# Side-chain swaps in a minibinder against TsaE

The target is TsaE from Candidatus Ratteibacteria, a protein involved in making the tRNA modification threonylcarbamoyladenosine.

Target sequence: MEKRALILISKSPGETKRLGKKIGKLLLPGDTVALIGELGTGKTVFSKGIAQGLGIKRNLVRSPSFVLVKEYSGKIPLFHFDLYRLKRAEELNTLGYEEYFSGKGVVIIEWAEKAKNFLPEEYLKIELSFINENERKISLTVKGEDLKKRGILCQ

Starting binder, 87 residues: GERERWRRARRRLRELERRYDMDVRLRLPDGRPLPLDPSPDDPDVDRLFVFVRFRDPDGRLVTVIYLVDSPDELFRVTDFLEEIGEQ

Structure prediction before any mutation:
Amino acid sequence: MEKRALILISKSPGETKRLGKKIGKLLLPGDTVALIGELGTGKTVFSKGIAQGLGIKRNLVRSPSFVLVKEYSGKIPLFHFDLYRLKRAEELNTLGYEEYFSGKGVVIIEWAEKAKNFLPEEYLKIELSFINENERKISLTVKGEDLKKRGILCQ
Amino acid sequence: GERERWRRARRRLRELERRYDMDVRLRLPDGRPLPLDPSPDDPDVDRLFVFVRFRDPDGRLVTVIYLVDSPDELFRVTDFLEEIGEQ
């Protein structure tokens, strides 16, 4: 099974958010986006872009930094996970994590490497890394046969 | 002590649940439910999942799940929920 990665360079937080918005417009209920990268690479900025692309423009919940999951209602619901505080992947069972993959909405997972075996078979992997102070490398890889057929990375 | 601070924060959550018509549920990391009203039989708490469901000003159902490691963090969640409820 061949993996195909699209590599993009972002020169600002605005470009990162704009790319997130473009991706968000292509997502369908049941899609999962896994975000991986060091702190400060723009995972949250990208996630906000995705939410905007899905038509979710209002932050419905302002919260302290302890938020693990936010559910955004809308035409296409968005389930946004931030696994930074997760100590063990098995804690995801406490969330009823599997229910979020029932196909009702889009799932975004920040710090997705902490999910280990809890990731679905089909997802869009987005890896963000530093190039320098202002620039980020953004690598997009599709996992799963059905997602590959949609040609989401063909721009 | 810290045990009593956890219990006070839980009672605060109960108050906010009733005042603002929120649904608040607690779970330990191993999945066991923990009632909002403290009991002498409760297990020790050092980490807690806090499930909050409420309606926003537009009438939409919102769910937020917090993961807290101390009574101080739980009290900060209660402050945020009060802010939401006052809107």

The site centres on the target strand from Leu68 to Tyr72. Around it lie a loop carrying Arg58, Leu60 and Phe66, another carrying Arg85 and Lys87, and a helical patch of Glu91, Thr94 and Leu95.

Every structure and binding outcome here comes from computation, not experiment. Each round alters the running best, initially the starting binder.

## Round 1: L28W and F49Y

What follows from L28W in a binder loop and F49Y in strand 2?

Result: Predicted affinity is about the same, and neither swap is kept. Tyr49 trades contact with target Leu68 for a hydrogen bond to the target's Glu91 backbone. Binder residue 28 only grazes target Thr94 either way.

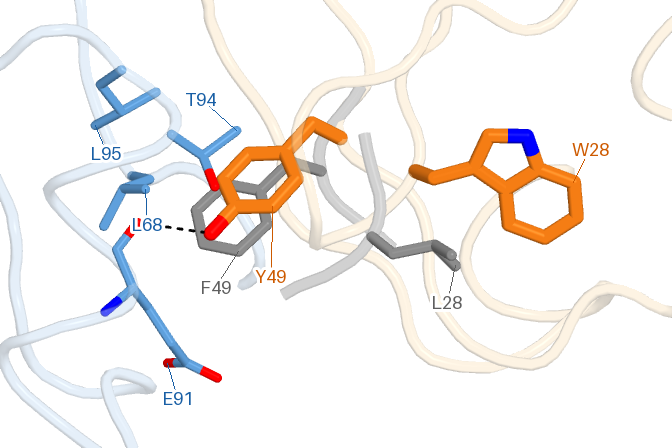
F49Y and L28W, with old side chains gray, new ones orange, and target Leu68, Glu91, Thr94 and Leu95 blue. Each close-up shows one of several predicted models, with close polar atoms joined by dashes; the text goes by what most predictions agree on, which may be fewer bonds.

## Round 2: V24I

Does V24I in binder strand 1 matter?

Result: Computed binding goes up, and Ile24 joins the running best. Neither side chain steadily touches the target, so the effect is probably indirect. Binder Phe80 gains contact with target Ser65, and binder Ile84 with target Leu60 and Val61.

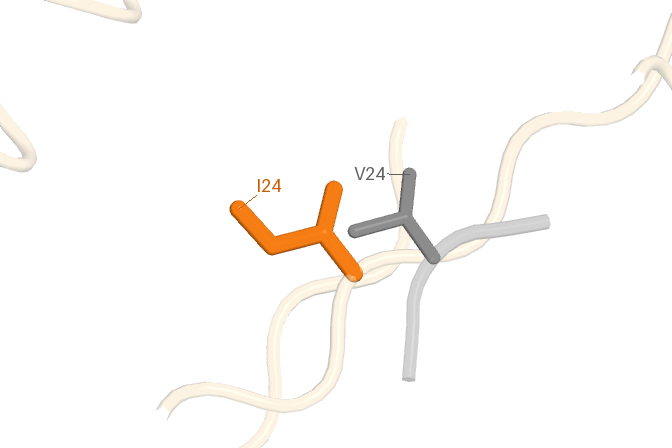
V24I, with no target residue close enough to draw.

## Round 3: R27E and V64D

How do two acids fare, R27E in strand 1 and V64D in strand 3?

Result: Predicted affinity is much lower. Binder residue 27 loses target Thr94. Asp64 forms a salt bridge with target Lys70 but gives up target Val61 and Val67. Charge may be costly beside those nonpolar residues, though either swap could be responsible.

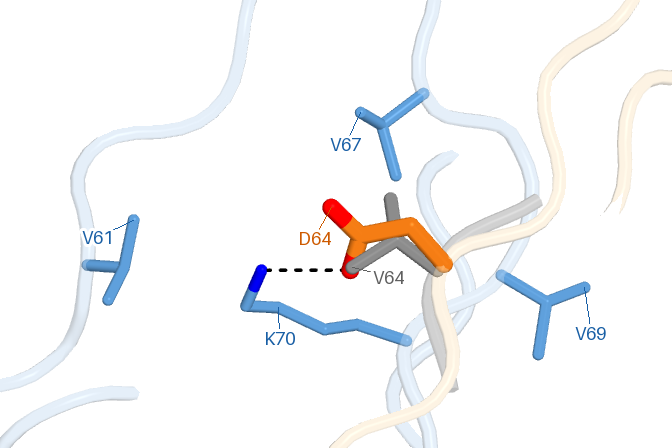
V64D with target Val61, Val67, Val69 and Lys70.

## Round 4: P29L

What does the loop swap P29L do?

Result: Computed binding holds about level, so proline stays. Both residues hydrogen-bond to target Thr94 through their backbone, which may explain the tolerance.

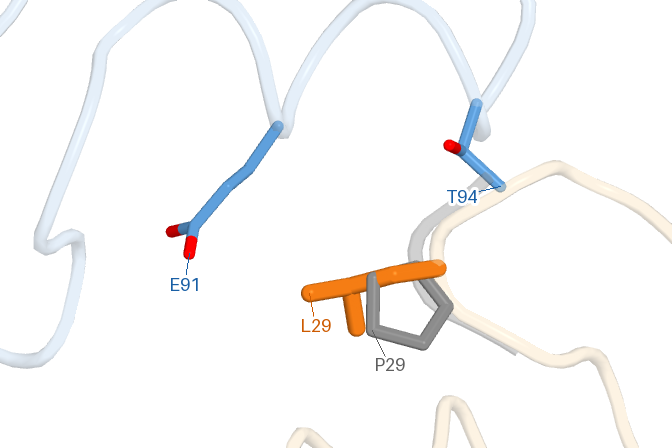
P29L with target Glu91 and Thr94.

## Round 5: F80E

What if F80E replaces a ring with an acid in helix 2?

Result: Predicted affinity is essentially unchanged, and the swap is left behind. Phe80 rests against target Ser63, Ser65 and Phe66, whereas Glu80 meets target Val61. The ring appears dispensable.

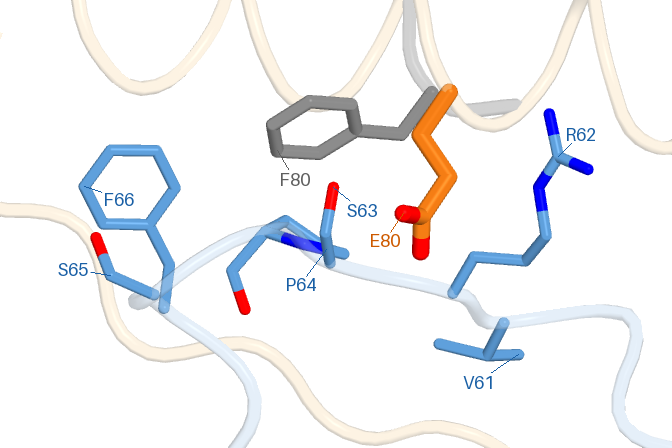
F80E with the target stretch from Val61 to Phe66.

## Round 6: L61V and V77I

How do L61V in strand 3 and V77I in helix 2 play out?

Result: The pair is expected to hurt. Binder residue 61 keeps its backbone bonds to target Ser73, and binder residue 77 still touches target Phe66. Contacts shift elsewhere, but none clearly explains the drop.

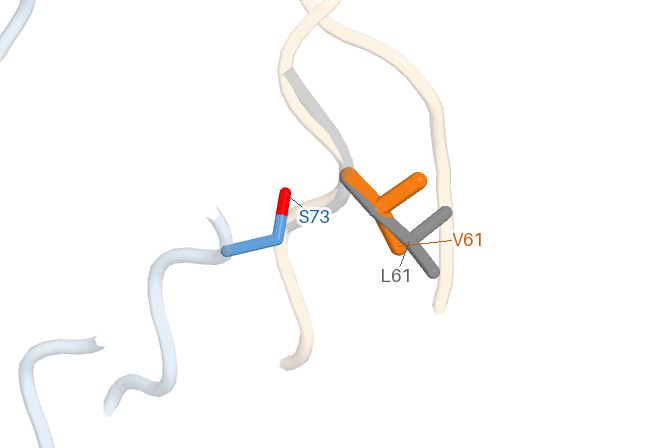
L61V with target Ser73.

## Round 7: F51H

What is the effect of F51H in strand 2?

Result: Computed binding goes down. Phe51 leans on target Leu95, which histidine hardly reaches. A smaller, more polar ring probably covers that leucine less well.

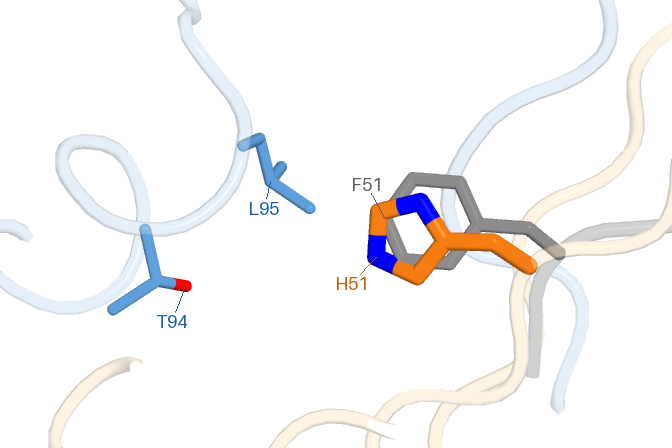
F51H with target Thr94 and Leu95.

## Round 8: P57E

What happens when P57E adds an acid to a binder loop?

Result: Predicted affinity is lower. Glu57 keeps proline's contact with target Arg58 and adds a salt bridge. However, binder Asp56 loses that arginine, and binder Arg60 loses target Gly55 and Tyr72. Proline's rigidity may hold these neighbours in place.

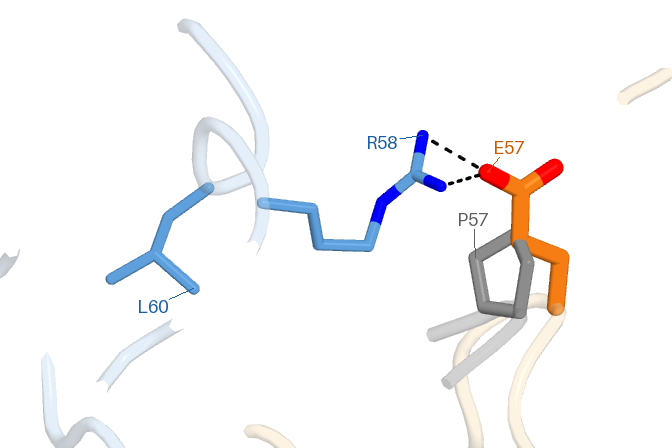
P57E with target Arg58 and Leu60.

## Round 9: P29E and R47E

How does the binder respond to the loop swaps P29E and R47E?

Result: Together they are expected to hurt. Arg47's salt bridge to target Glu91 and hydrogen bond to the target's Arg85 backbone disappear. Glu29 pairs with target Arg88, but both new acids sit near target Glu91, where repulsion plausibly outweighs that gain.

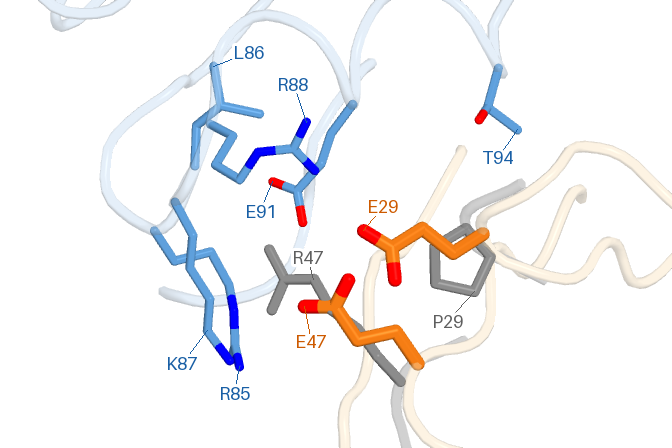
R47E and P29E with target Arg85, Lys87, Arg88, Glu91 and Thr94.

## Round 10: L28S and F49R

What comes of L28S in a loop with F49R in strand 2?

Result: Computed binding goes down. Ser28 loses a faint touch on target Thr94. Arg49 hydrogen-bonds to target Glu91 and Thr94 but leaves target Leu68. Polar bonds may not repay the lost nonpolar contact, although neither swap is isolated.

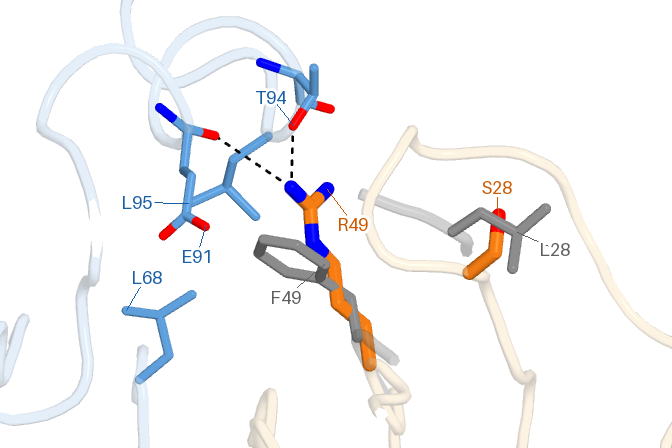
F49R and L28S with target Leu68, Glu91, Thr94 and Leu95.

## Round 11: R47A and Y66F

Where do R47A in a loop and Y66F in strand 3 lead?

Result: Predicted affinity is lower. Ala47 retains none of arginine's contacts with target Arg85, Lys87 and Glu91, while binder residue 66 still meets target Phe66 and Val67. That points to R47A without clearing Y66F.

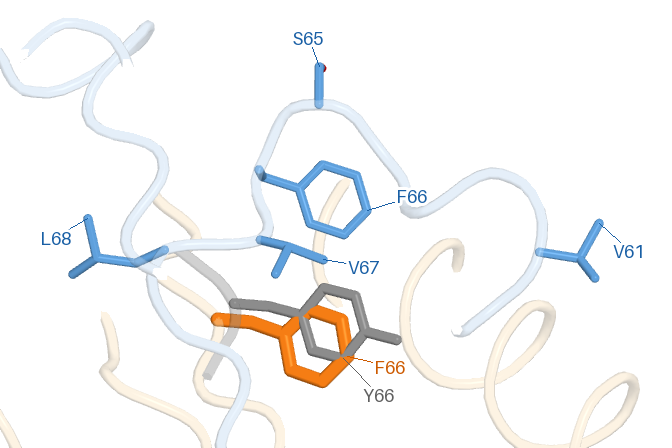
Y66F with target Val61, Ser65, Phe66, Val67 and Leu68.

## Round 12: D58R and Y66V

What about D58R in a loop alongside Y66V in strand 3?

Result: Computed binding goes down sharply. Binder Asp58 forms a salt bridge with target Arg58, while its like-charged replacement finds no lasting partner. Binder Val66 still touches target Phe66 and Val67, but is smaller than tyrosine. Both swaps could contribute.

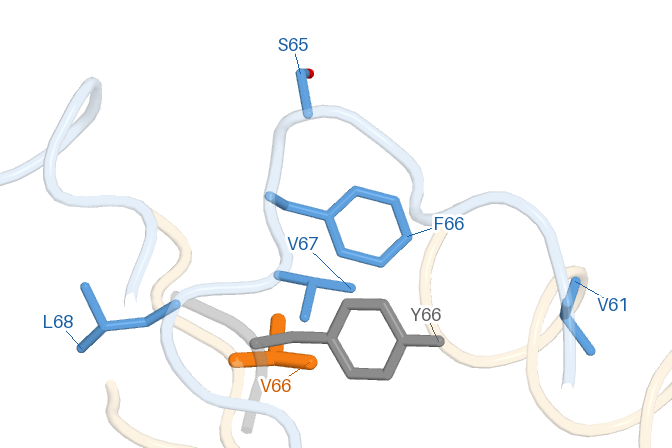
Y66V with target Val61, Ser65, Phe66, Val67 and Leu68.

## Round 13: P29L and F80A

How does the loop swap P29L combine with F80A in helix 2?

Result: The pair is expected to help, and both join Ile24 in the running best. Leu29 preserves the backbone bond to target Thr94. Ala80 gives up target Ser65 and Phe66 and only brushes target Ser63, which gains a hydrogen bond from binder Glu83. Since P29L alone is neutral, removing the ring may let the helix settle, though F80A is never tested by itself.

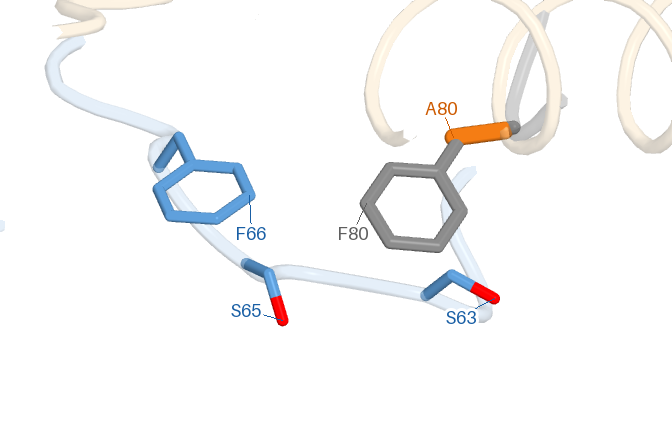
F80A with target Ser63, Ser65 and Phe66.

## Round 14: E83L and I84L

What do adjacent leucines, E83L and I84L, do in helix 2?

Result: Predicted affinity is lower than for the new running best. Leu84 maintains isoleucine's contacts with target Leu60 and Val61, but Leu83 cannot supply glutamate's hydrogen bond to target Ser63, a possible cause.

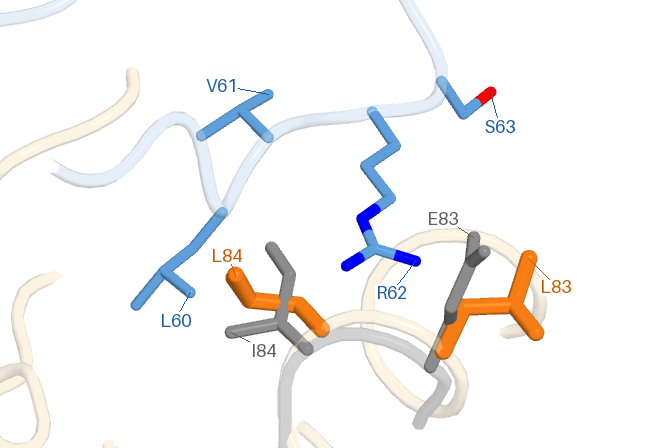
I84L and E83L with target Leu60, Val61, Arg62 and Ser63.

## Round 15: F49W

How does a larger ring, F49W, fare in strand 2?

Result: It is expected to hurt badly. Trp49 keeps target Leu68, Thr94 and Leu95 and adds Glu91. Yet binder Phe54 and Pro57 lose target Leu60, and binder Glu83 loses its bond to target Ser63. The bulk may shift the binder's seating.

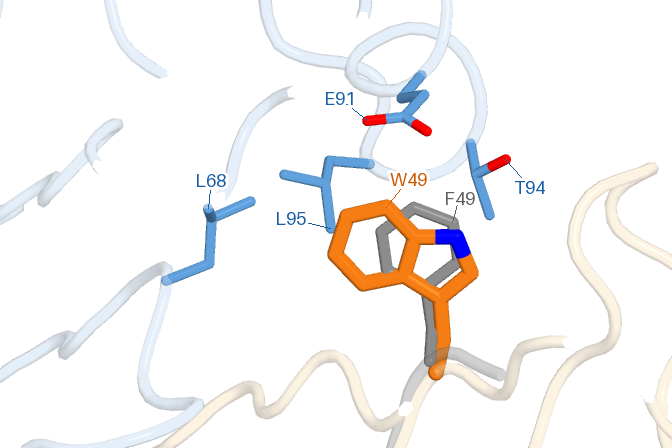
F49W with target Leu68, Glu91, Thr94 and Leu95.

## Round 16: T63D and E73F

What follows from T63D in strand 3 and E73F in helix 2?

Result: Predicted affinity is far lower. Asp63 places a like charge beside target Glu71. Phe73 touches target Arg85 but forfeits the salt bridge to it, along with contact with target Phe66. Binder Leu67 loses backbone bonds to both, suggesting that the swaps together disturb the strand pairing.

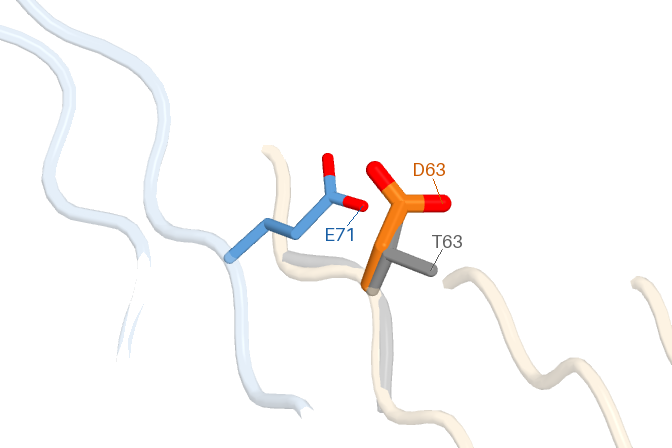
T63D with target Glu71.

## Round 17: R47E and P57Y

What is the joint effect of the loop swaps R47E and P57Y?

Result: Computed binding goes down. Glu47 forms salt bridges with target Lys87 and Arg88, but faces the like charge of target Glu91, arginine's former partner. Tyr57 keeps target Arg58 and loses target Leu60, and binder Asp58 loses its salt bridge. Either swap may be at fault.

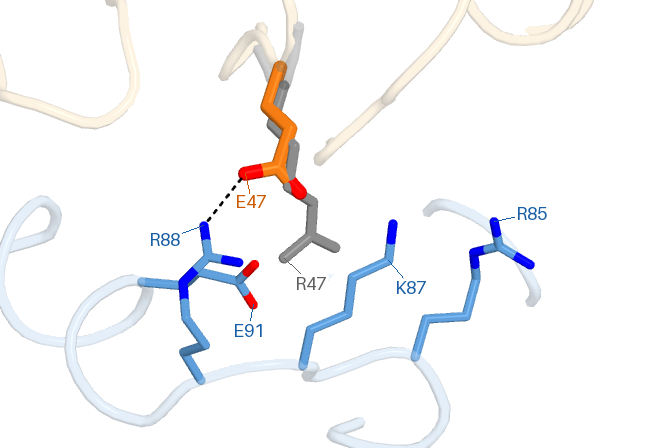
R47E with target Arg85, Lys87, Arg88 and Glu91.

## Round 18: F49R and F54Y

What happens with F49R and F54Y, both in strand 2?

Result: These swaps are expected to hurt. Arg49 again exchanges contact with target Leu68 for hydrogen bonding to target Thr94. Tyr54 lacks phenylalanine's contact with target Leu60, which binder Asp56 and Pro57 also lose. Reduced nonpolar contact at either place could explain it.

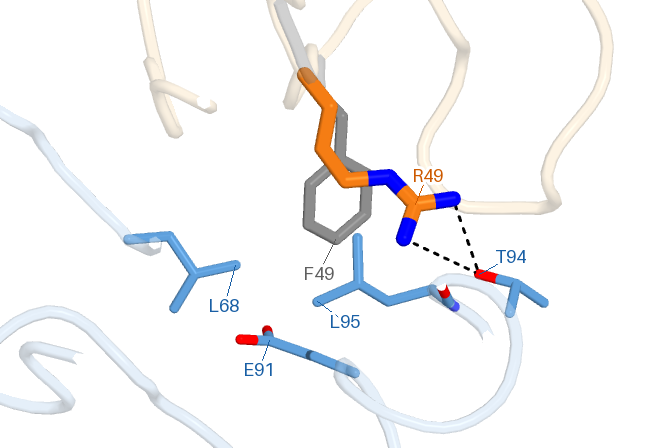
F49R with target Leu68, Glu91, Thr94 and Leu95.

## The final design: V24I, P29L and F80A

The best design overall comes from round 13, and its predicted affinity is much higher than the starting binder's.

Final sequence: GERERWRRARRRLRELERRYDMDIRLRLLDGRPLPLDPSPDDPDVDRLFVFVRFRDPDGRLVTVIYLVDSPDELFRVTDALEEIGEQ

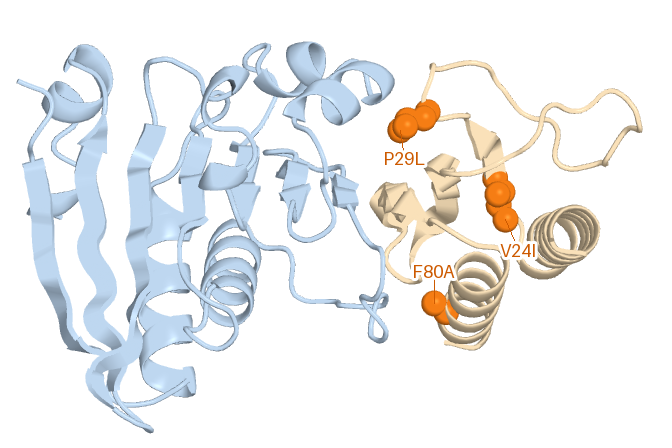
The final complex, target pale blue and binder pale orange, with the side chains changed by V24I, P29L and F80A as orange spheres.

## What this target wants from a binder

The predictions favor a binder strand paired with the target's, using the backbones of binder Leu61, Thr63, Ile65 and Leu67. Nonpolar surfaces flank it: binder Phe49 and Phe51 cover target Leu95, binder Val64 meets target Val67, binder Tyr66, Val68 and Val77 surround target Phe66, and binder Phe54, Pro57 and Ile84 gather around target Leu60.

At the edges they favor matched polar partners: binder Arg47 with target Glu91, binder Asp58 with target Arg58, binder Glu73 with target Arg85, and binder Glu83 with target Ser63. They also prefer isoleucine at binder position 24, away from the target, and a small alanine at 80 in company with Leu29.

Single swaps argue against tryptophan at binder position 49, histidine at 51 and glutamate at 57. Paired swaps warn, less directly, against acids at 63 and 64, arginine at 49 or 58, and removing Arg47. An added salt bridge is no guarantee of higher predicted affinity when existing contacts are lost with it.